# Editing a minibinder against formamidopyrimidine-DNA glycosylase

The target was formamidopyrimidine-DNA glycosylase from Brevibacillus brevis.

Target sequence: PELPEVETVVRTLRGLVMGKTIERVSVHLARIVRQPDDVEAFKSLLVGQTIQDIQRRAKFIQFFLNEDVLVSHLRMEGRYGVYQADDPVEKHTHVVFHFTDGTELRYRDVRQFGTMDLFPKGKETTIGPLAKLGVEPLDKSFTPEVLGKLLKGRSTKIKPLLLNQECIVGLGNIYVDESLFKAGIHPEKPAGKLTDKEVIRLHESIVSTLQEAVEQGGSSIKSYVNGQGEMGMFQQSLLVYGRKDEACTKCGAEIIRFVVGGRGTHICPDCQKNQ

Starting binder: MSKEQSDAQKRYILEVLKEFIEILKEMKKELEEEDPDNEIMKALIEDTLFEFKKEYEEVKKELQ

All structures and binding effects here are model predictions, so experiments might show something different.

## 1. F20N

Giving the binder F20N improved its predicted binding. In the first helix, Phe20 had rested against the target's Arg31 and Phe113. Asn20 stayed against Phe113 and hydrogen-bonded to Arg31, which suggested that a small amide suited this partly polar spot better than a ring. This mutant became the reference.

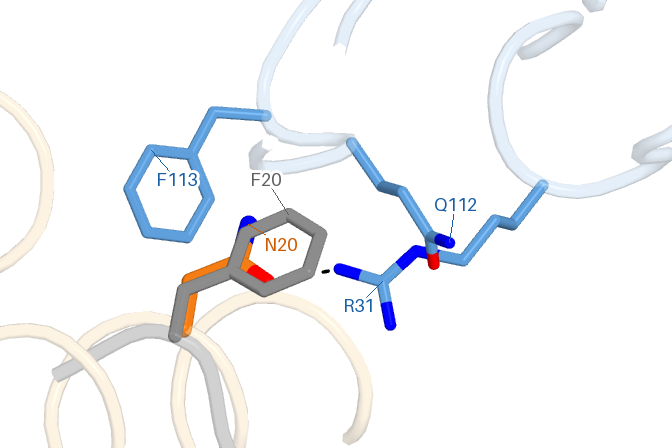
F20N beside target Arg31, Gln112 and Phe113, with the old side chain in gray, the new one in orange and target residues in blue. Here and below, any dashes link polar atoms that lie close in one sampled model; a bond that most other predictions lack is treated as absent in the text.

## 2. I23T

I23T came out probably indistinguishable from the reference in modelled binding. Both side chains touched target Phe113 from the first helix. Threonine branches like isoleucine and keeps a methyl group, which was apparently enough here. The reference retained Ile23.

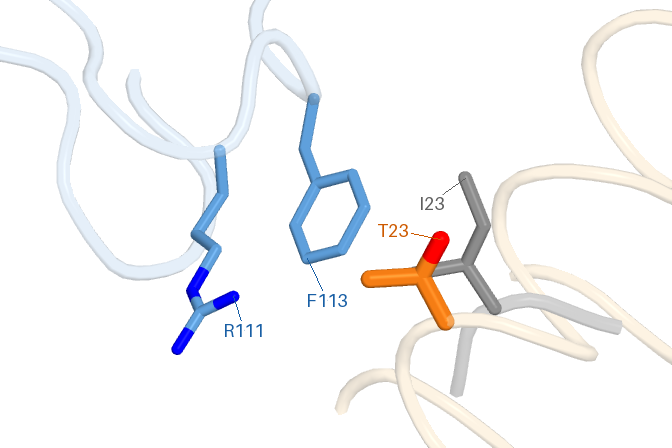
I23T with target Arg111 and Phe113.

## 3. Y12D/L44W

There was reason to expect much weaker binding from Y12D/L44W. In the first helix, Asp12 formed a salt bridge with target Arg31, which Tyr12 had only grazed. In the second, Leu44 had made little contact, whereas Trp44 reached target Ile221 and Lys222 and made a backbone hydrogen bond to Tyr241.

The binder moved, however, losing Gln9's contacts and Glu19's own bridge to Arg31. The bulky indole may have forced that move, but the edits were not tested apart. Both were dropped.

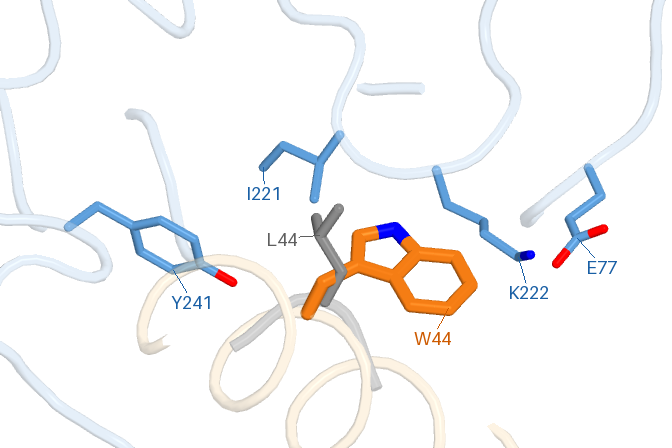
L44W with target Glu77, Ile221, Lys222 and Tyr241, the old binder overlaid on the new pose.

## 4. K3L/M41K

With K3L/M41K, the predicted result was better binding. Lys3, in the binder's N-terminal loop, had no consistent partner, while Leu3 settled against target Pro120, Lys123 and Ile127. In the second helix, Lys41 gave up Met41's faint contact with target Met76. Binder Gln5 also gained a hydrogen bond to the backbone of target Arg34.

The new greasy contact was a plausible contributor, though neither edit was isolated. Both passed into the reference.

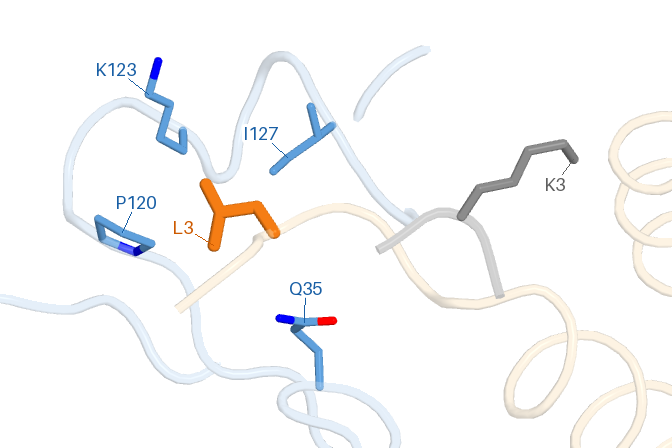
K3L with target Gln35, Pro120, Lys123 and Ile127, the old binder overlaid on the new pose.

## 5. Q5Y

Q5Y was computed to bind about as tightly as the reference. The loop traded Gln5's hydrogen bond to the target's Arg34 backbone for a ring against Arg34 and a hydrogen bond to Asp117. Binder Glu4 and Tyr12 picked up contacts, but Leu3 left its patch. Gains and losses seemed to cancel, and Gln5 stayed.

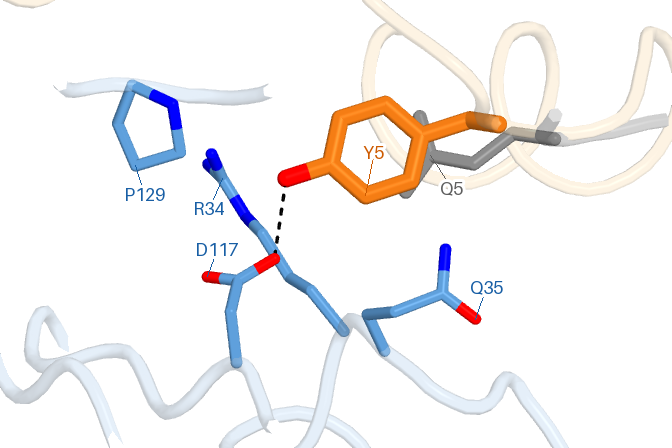
Q5Y with target Arg34, Gln35, Asp117 and Pro129.

## 6. Q9M/L24S/F52Y

Q9M/L24S/F52Y was expected to weaken binding greatly. Gln9 had hydrogen-bonded to the target's Arg34 backbone and touched Asp37; Met9, without the amide, lay against Arg31. Leu24 and Phe52 had both met target Phe113, one from each helix. Ser24 and Tyr52 now hydrogen-bonded to target Arg111, with the tyrosine keeping Phe113 and exchanging Arg75 for Met76.

The binder slid and its N-terminal loop lost contacts. New hydrogen bonds apparently could not make up for the disturbed fit, and all the edits were discarded.

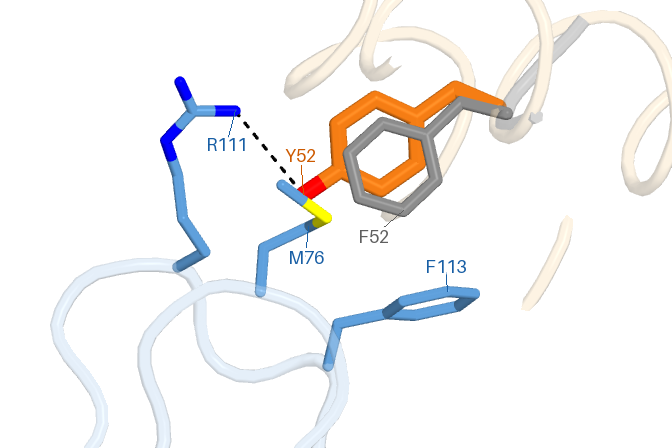
F52Y with target Met76, Arg111 and Phe113, the old binder overlaid on the new pose.

## 7. Q9H/V16I/L44K

Taking on Q9H/V16I/L44K improved predicted binding. His9 preserved glutamine's hydrogen bond to the target's Arg34 backbone and its contact with Asp37. Ile16, a carbon larger than valine, turned a glancing touch on target Arg31 into proper packing. Lys44 lost leucine's contact with target Glu2 and only brushed Met76 and Gln235. Elsewhere, binder Gln5 gained a hydrogen bond to target Gln35.

Better filling beside Arg31 may have helped, but the credit could not be divided. This mutant became the reference.

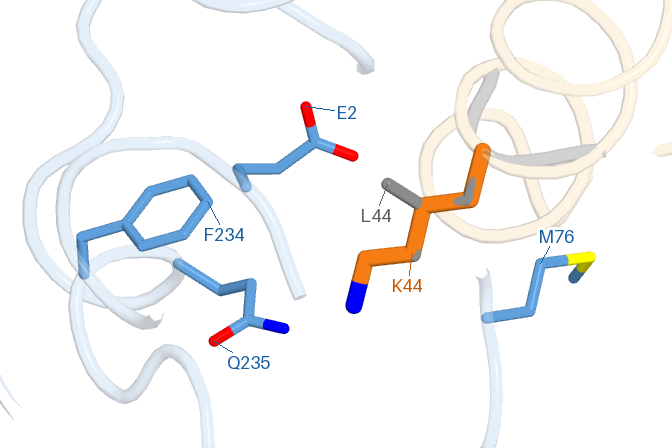
L44K with target Glu2, Met76, Phe234 and Gln235.

## 8. N20Y/L24M/E55Y

N20Y/L24M/E55Y looked far looser than the reference in the predictions. Tyr20 still touched target Phe113 but hydrogen-bonded to Arg111 in place of Arg31. Met24 lost leucine's hold on Phe113, and in the second helix Tyr55 merely leaned on target Arg75, where Glu55 had formed a salt bridge.

The binder docked differently altogether, so these contacts may have been consequences of the move as much as causes. The reference stood.

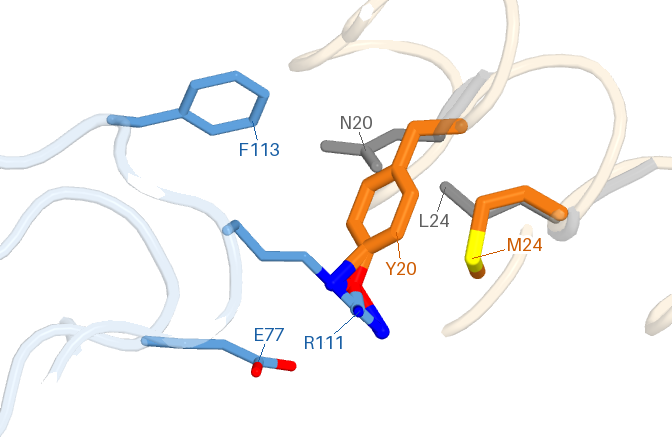
N20Y and L24M with target Glu77, Arg111 and Phe113, the old binder overlaid on the new pose.

## 9. M27F/E39K

There was reason to expect weaker binding from M27F/E39K. Phe27 kept methionine's contacts with target Met76 and Arg111 but missed Phe113. Glu39, early in the second helix, had touched target Tyr241, Gly242 and His266 and formed a salt bridge with Arg257. Lys39 held only Gly242, adding a hydrogen bond to its backbone. Binder Glu46 also lost its bridge to target Arg263.

Reversing the charge beside an arginine was a likely cost, although the ring could have contributed. Neither edit was kept.

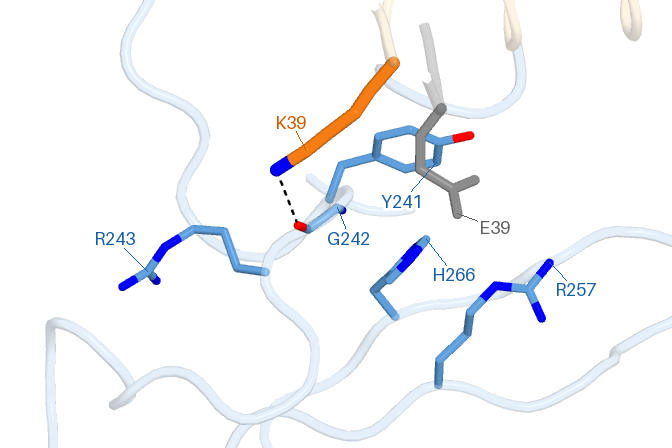
E39K with target Tyr241, Gly242, Arg243, Arg257 and His266.

## 10. E19V/A43T/E46D

With E19V/A43T/E46D, the modelled result was a loss of binding strength. Val19 gave up the salt bridge to target Arg31, and the shorter Asp46 gave up the one to Arg263. Thr43 kept alanine's packing against target Ile174 and Tyr241 and hydrogen-bonded to Asn173, Tyr241 and Arg263.

Nearby, binder Ile40 traded target Ile174 and Leu238 for Tyr241, hinting that threonine crowded a snug spot. Either that or the lost charge pairs could have explained the outcome. The edits were set aside.

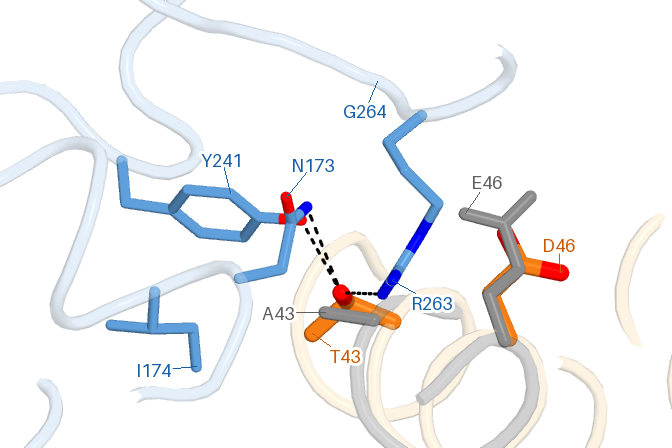
A43T and E46D with target Asn173, Ile174, Tyr241, Arg263 and Gly264.

## 11. D47G

D47G probably left predicted binding where it was. In the second helix, Asp47 had touched target Gly172, hydrogen-bonded to the Asn173 backbone and formed a salt bridge with Arg263. Glycine retained just a faint touch on Arg263. The aspartate had also been close to the target's negative Glu2, so relief of that repulsion may have offset the losses. Asp47 remained.

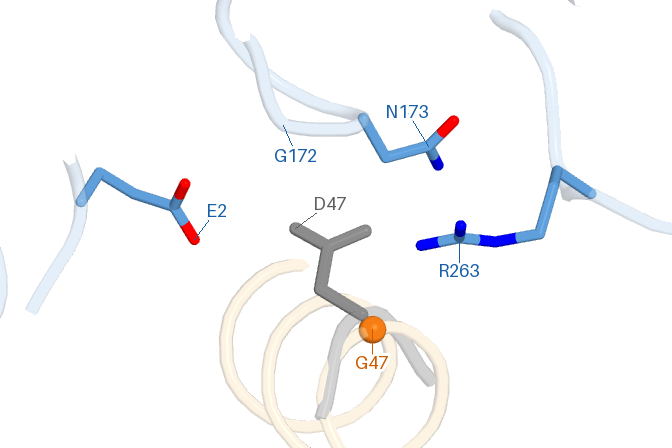
D47G with target Glu2, Gly172, Asn173 and Arg263.

## 12. M1H

M1H was expected to make binding neither stronger nor weaker. At the binder's tip, Met1 had lain against target Leu45, Leu118, Phe119 and Pro120. His1 lost Leu118 but hydrogen-bonded to Asp68, seemingly an even trade of nonpolar for polar contact. It was not adopted.

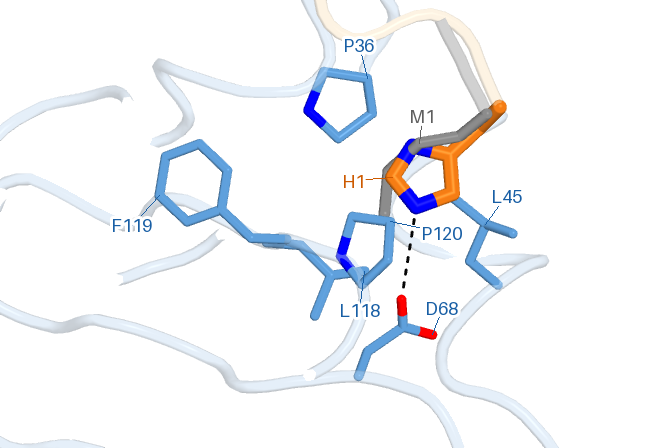
M1H with target Pro36, Leu45, Asp68, Leu118, Phe119 and Pro120.

## 13. M1Y

Giving the binder M1Y produced no clear change in computed binding. Tyr1 also hydrogen-bonded to target Asp68, while keeping only Leu45 and Pro120 from methionine's patch. The site appeared to accept quite different side chains without rewarding them, and Met1 stayed.

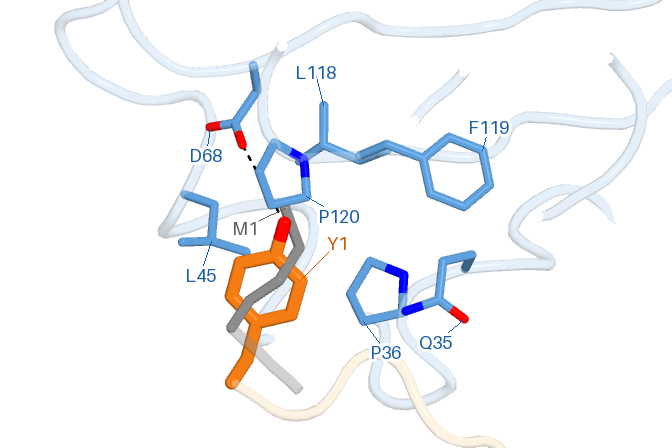
M1Y with target Gln35, Pro36, Leu45, Asp68, Leu118, Phe119 and Pro120.

## 14. L3E/Q5H

L3E/Q5H was predicted to be roughly level with the reference. Glu3 abandoned leucine's patch on target Pro120, Lys123 and Ile127. His5 kept a hydrogen bond to target Gln35 and swapped the Arg34 backbone for Asp37, to which binder His9 now bonded too. Either these polar contacts compensated, or Leu3 mattered less than its packing suggested. The reference was unchanged.

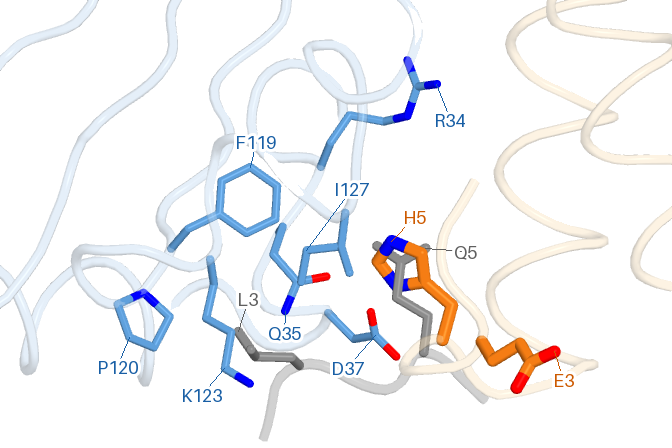
L3E and Q5H with target Arg34, Gln35, Asp37, Phe119, Pro120, Lys123 and Ile127.

## 15. E46N/F50L

There was little reason to expect any change in binding from E46N/F50L. Neutral Asn46 lost the salt bridge to target Arg263, while position 50, a helical turn along, only skimmed that arginine as either phenylalanine or leucine. The bridge therefore looked dispensable, and its loss alone was a poor explanation for mutant 10. Neither edit was carried forward.

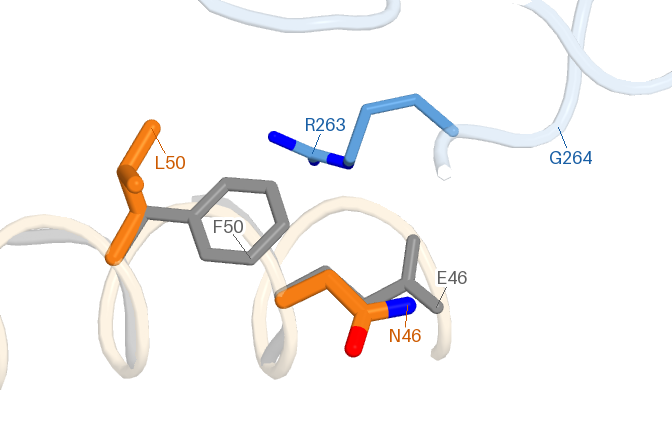
E46N and F50L with target Arg263 and Gly264.

## 16. N20S/L24W

With N20S/L24W, predicted binding fell sharply. The shorter Ser20 lost the hydrogen bond to target Arg31 and hardly reached Phe113. Trp24 lost leucine's contact with Phe113 and only grazed Arg111. The binder changed position, and Met1 came away from much of its patch. These neighbours on the first helix seemed to help seat the binder, though their roles could not be separated. Both edits were dropped.

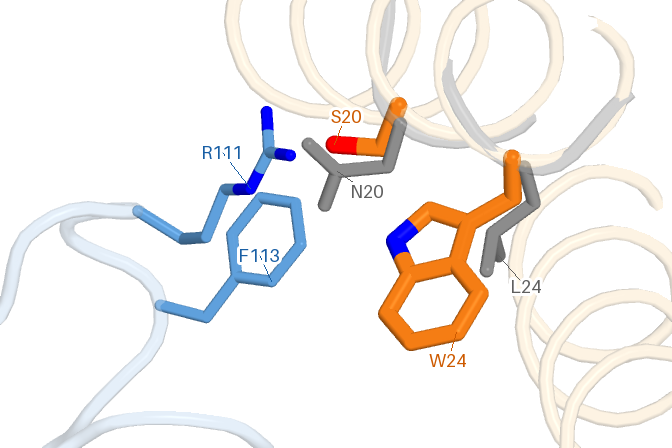
N20S and L24W with target Arg111 and Phe113, the old binder overlaid on the new pose.

## 17. L3F/E46D/E55Y

L3F/E46D/E55Y was modelled as probably looser than the reference. Phe3 covered the same target residues as leucine: Pro120, Lys123 and Ile127. Asp46 again fell short of a bridge to target Arg263, and Tyr55 lost the bridge to Arg75 without finding another partner. Since mutant 15 had tolerated losing the Arg263 bridge, E55Y was the stronger suspect, though unproven. None of the edits was kept.

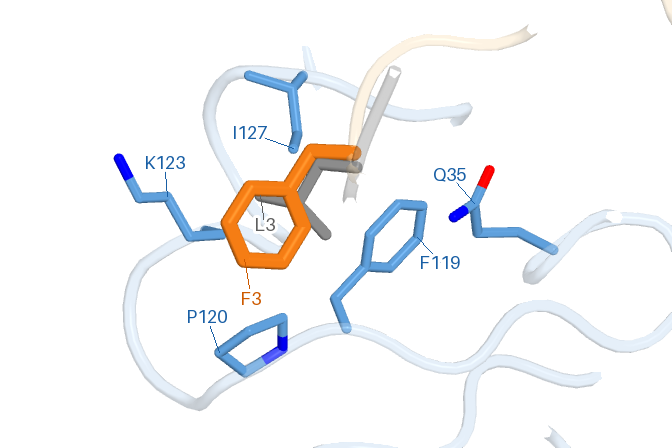
L3F with target Gln35, Phe119, Pro120, Lys123 and Ile127.

## 18. E39D

E39D was expected to leave binding about the same. Although shorter, Asp39 kept the salt bridge to target Arg257 and the contacts with Tyr241, Gly242 and His266, losing only the packing against that arginine. Alongside mutant 9, this suggested that charge mattered more than length here. Glu39 was retained.

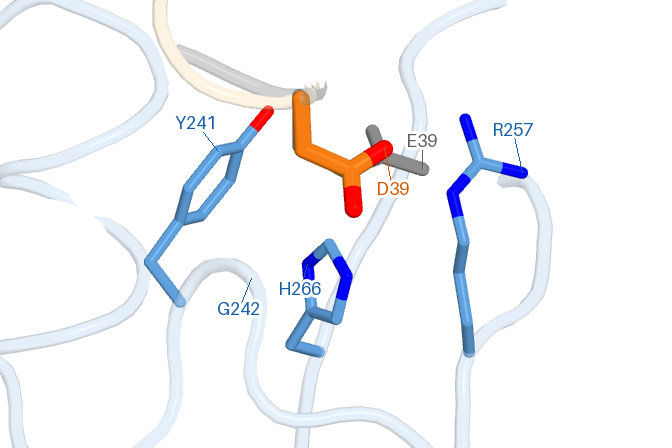
E39D with target Tyr241, Gly242, Arg257 and His266.

## The best design and what the target wants

The best design was mutant 7, carrying K3L/Q9H/V16I/F20N/M41K/L44K. It was predicted to bind far better than the starting binder, with a confidently modelled interface.

Final binder: MSLEQSDAHKRYILEILKENIEILKEMKKELEEEDPDNEIKKAKIEDTLFEFKKEYEEVKKELQ

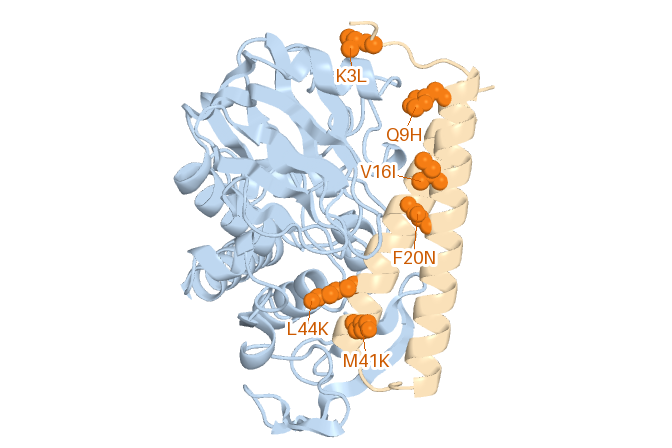
The final complex, with the target in pale blue, the binder in pale orange and side chains that differ from the start as orange spheres.

On the binder's first helix, the predictions favored a close fit around target Arg31 and Phe113. Asn20, touching both, was the only improvement traced to a single edit. The best design surrounded it with Ile16 and Glu19 against Arg31, and with Ile23, Leu24, Met27 and the second helix's Phe52 against Phe113. Position 23 tolerated threonine, but every mutant that replaced Leu24 moved the binder and fared far worse, always alongside other edits. Further back, glutamine or histidine at position 9 supplied a hydrogen bond to the target's Arg34 backbone.

On the second helix, the predictions favored acids facing the target's basic residues: glutamate or aspartate at position 39 for Arg257, and glutamates at 51 and 55 around Lys59 and Arg75, although Glu51 was never varied. Nonpolar Ile40 and small Ala43 fitted against target Ile174. The binder's bridges to Arg263 from positions 46 and 47 appeared optional, and its N-terminal loop accepted several substitutions at positions 1, 3 and 5.

The changes to avoid, judging from combined edits, were replacing Asn20 or Leu24, a positive charge at 39, a bulky ring at 44 and tyrosine at 55. Extra hydrogen bonds did not rescue predicted binding when the binder was displaced from its seat on Arg31 and Phe113.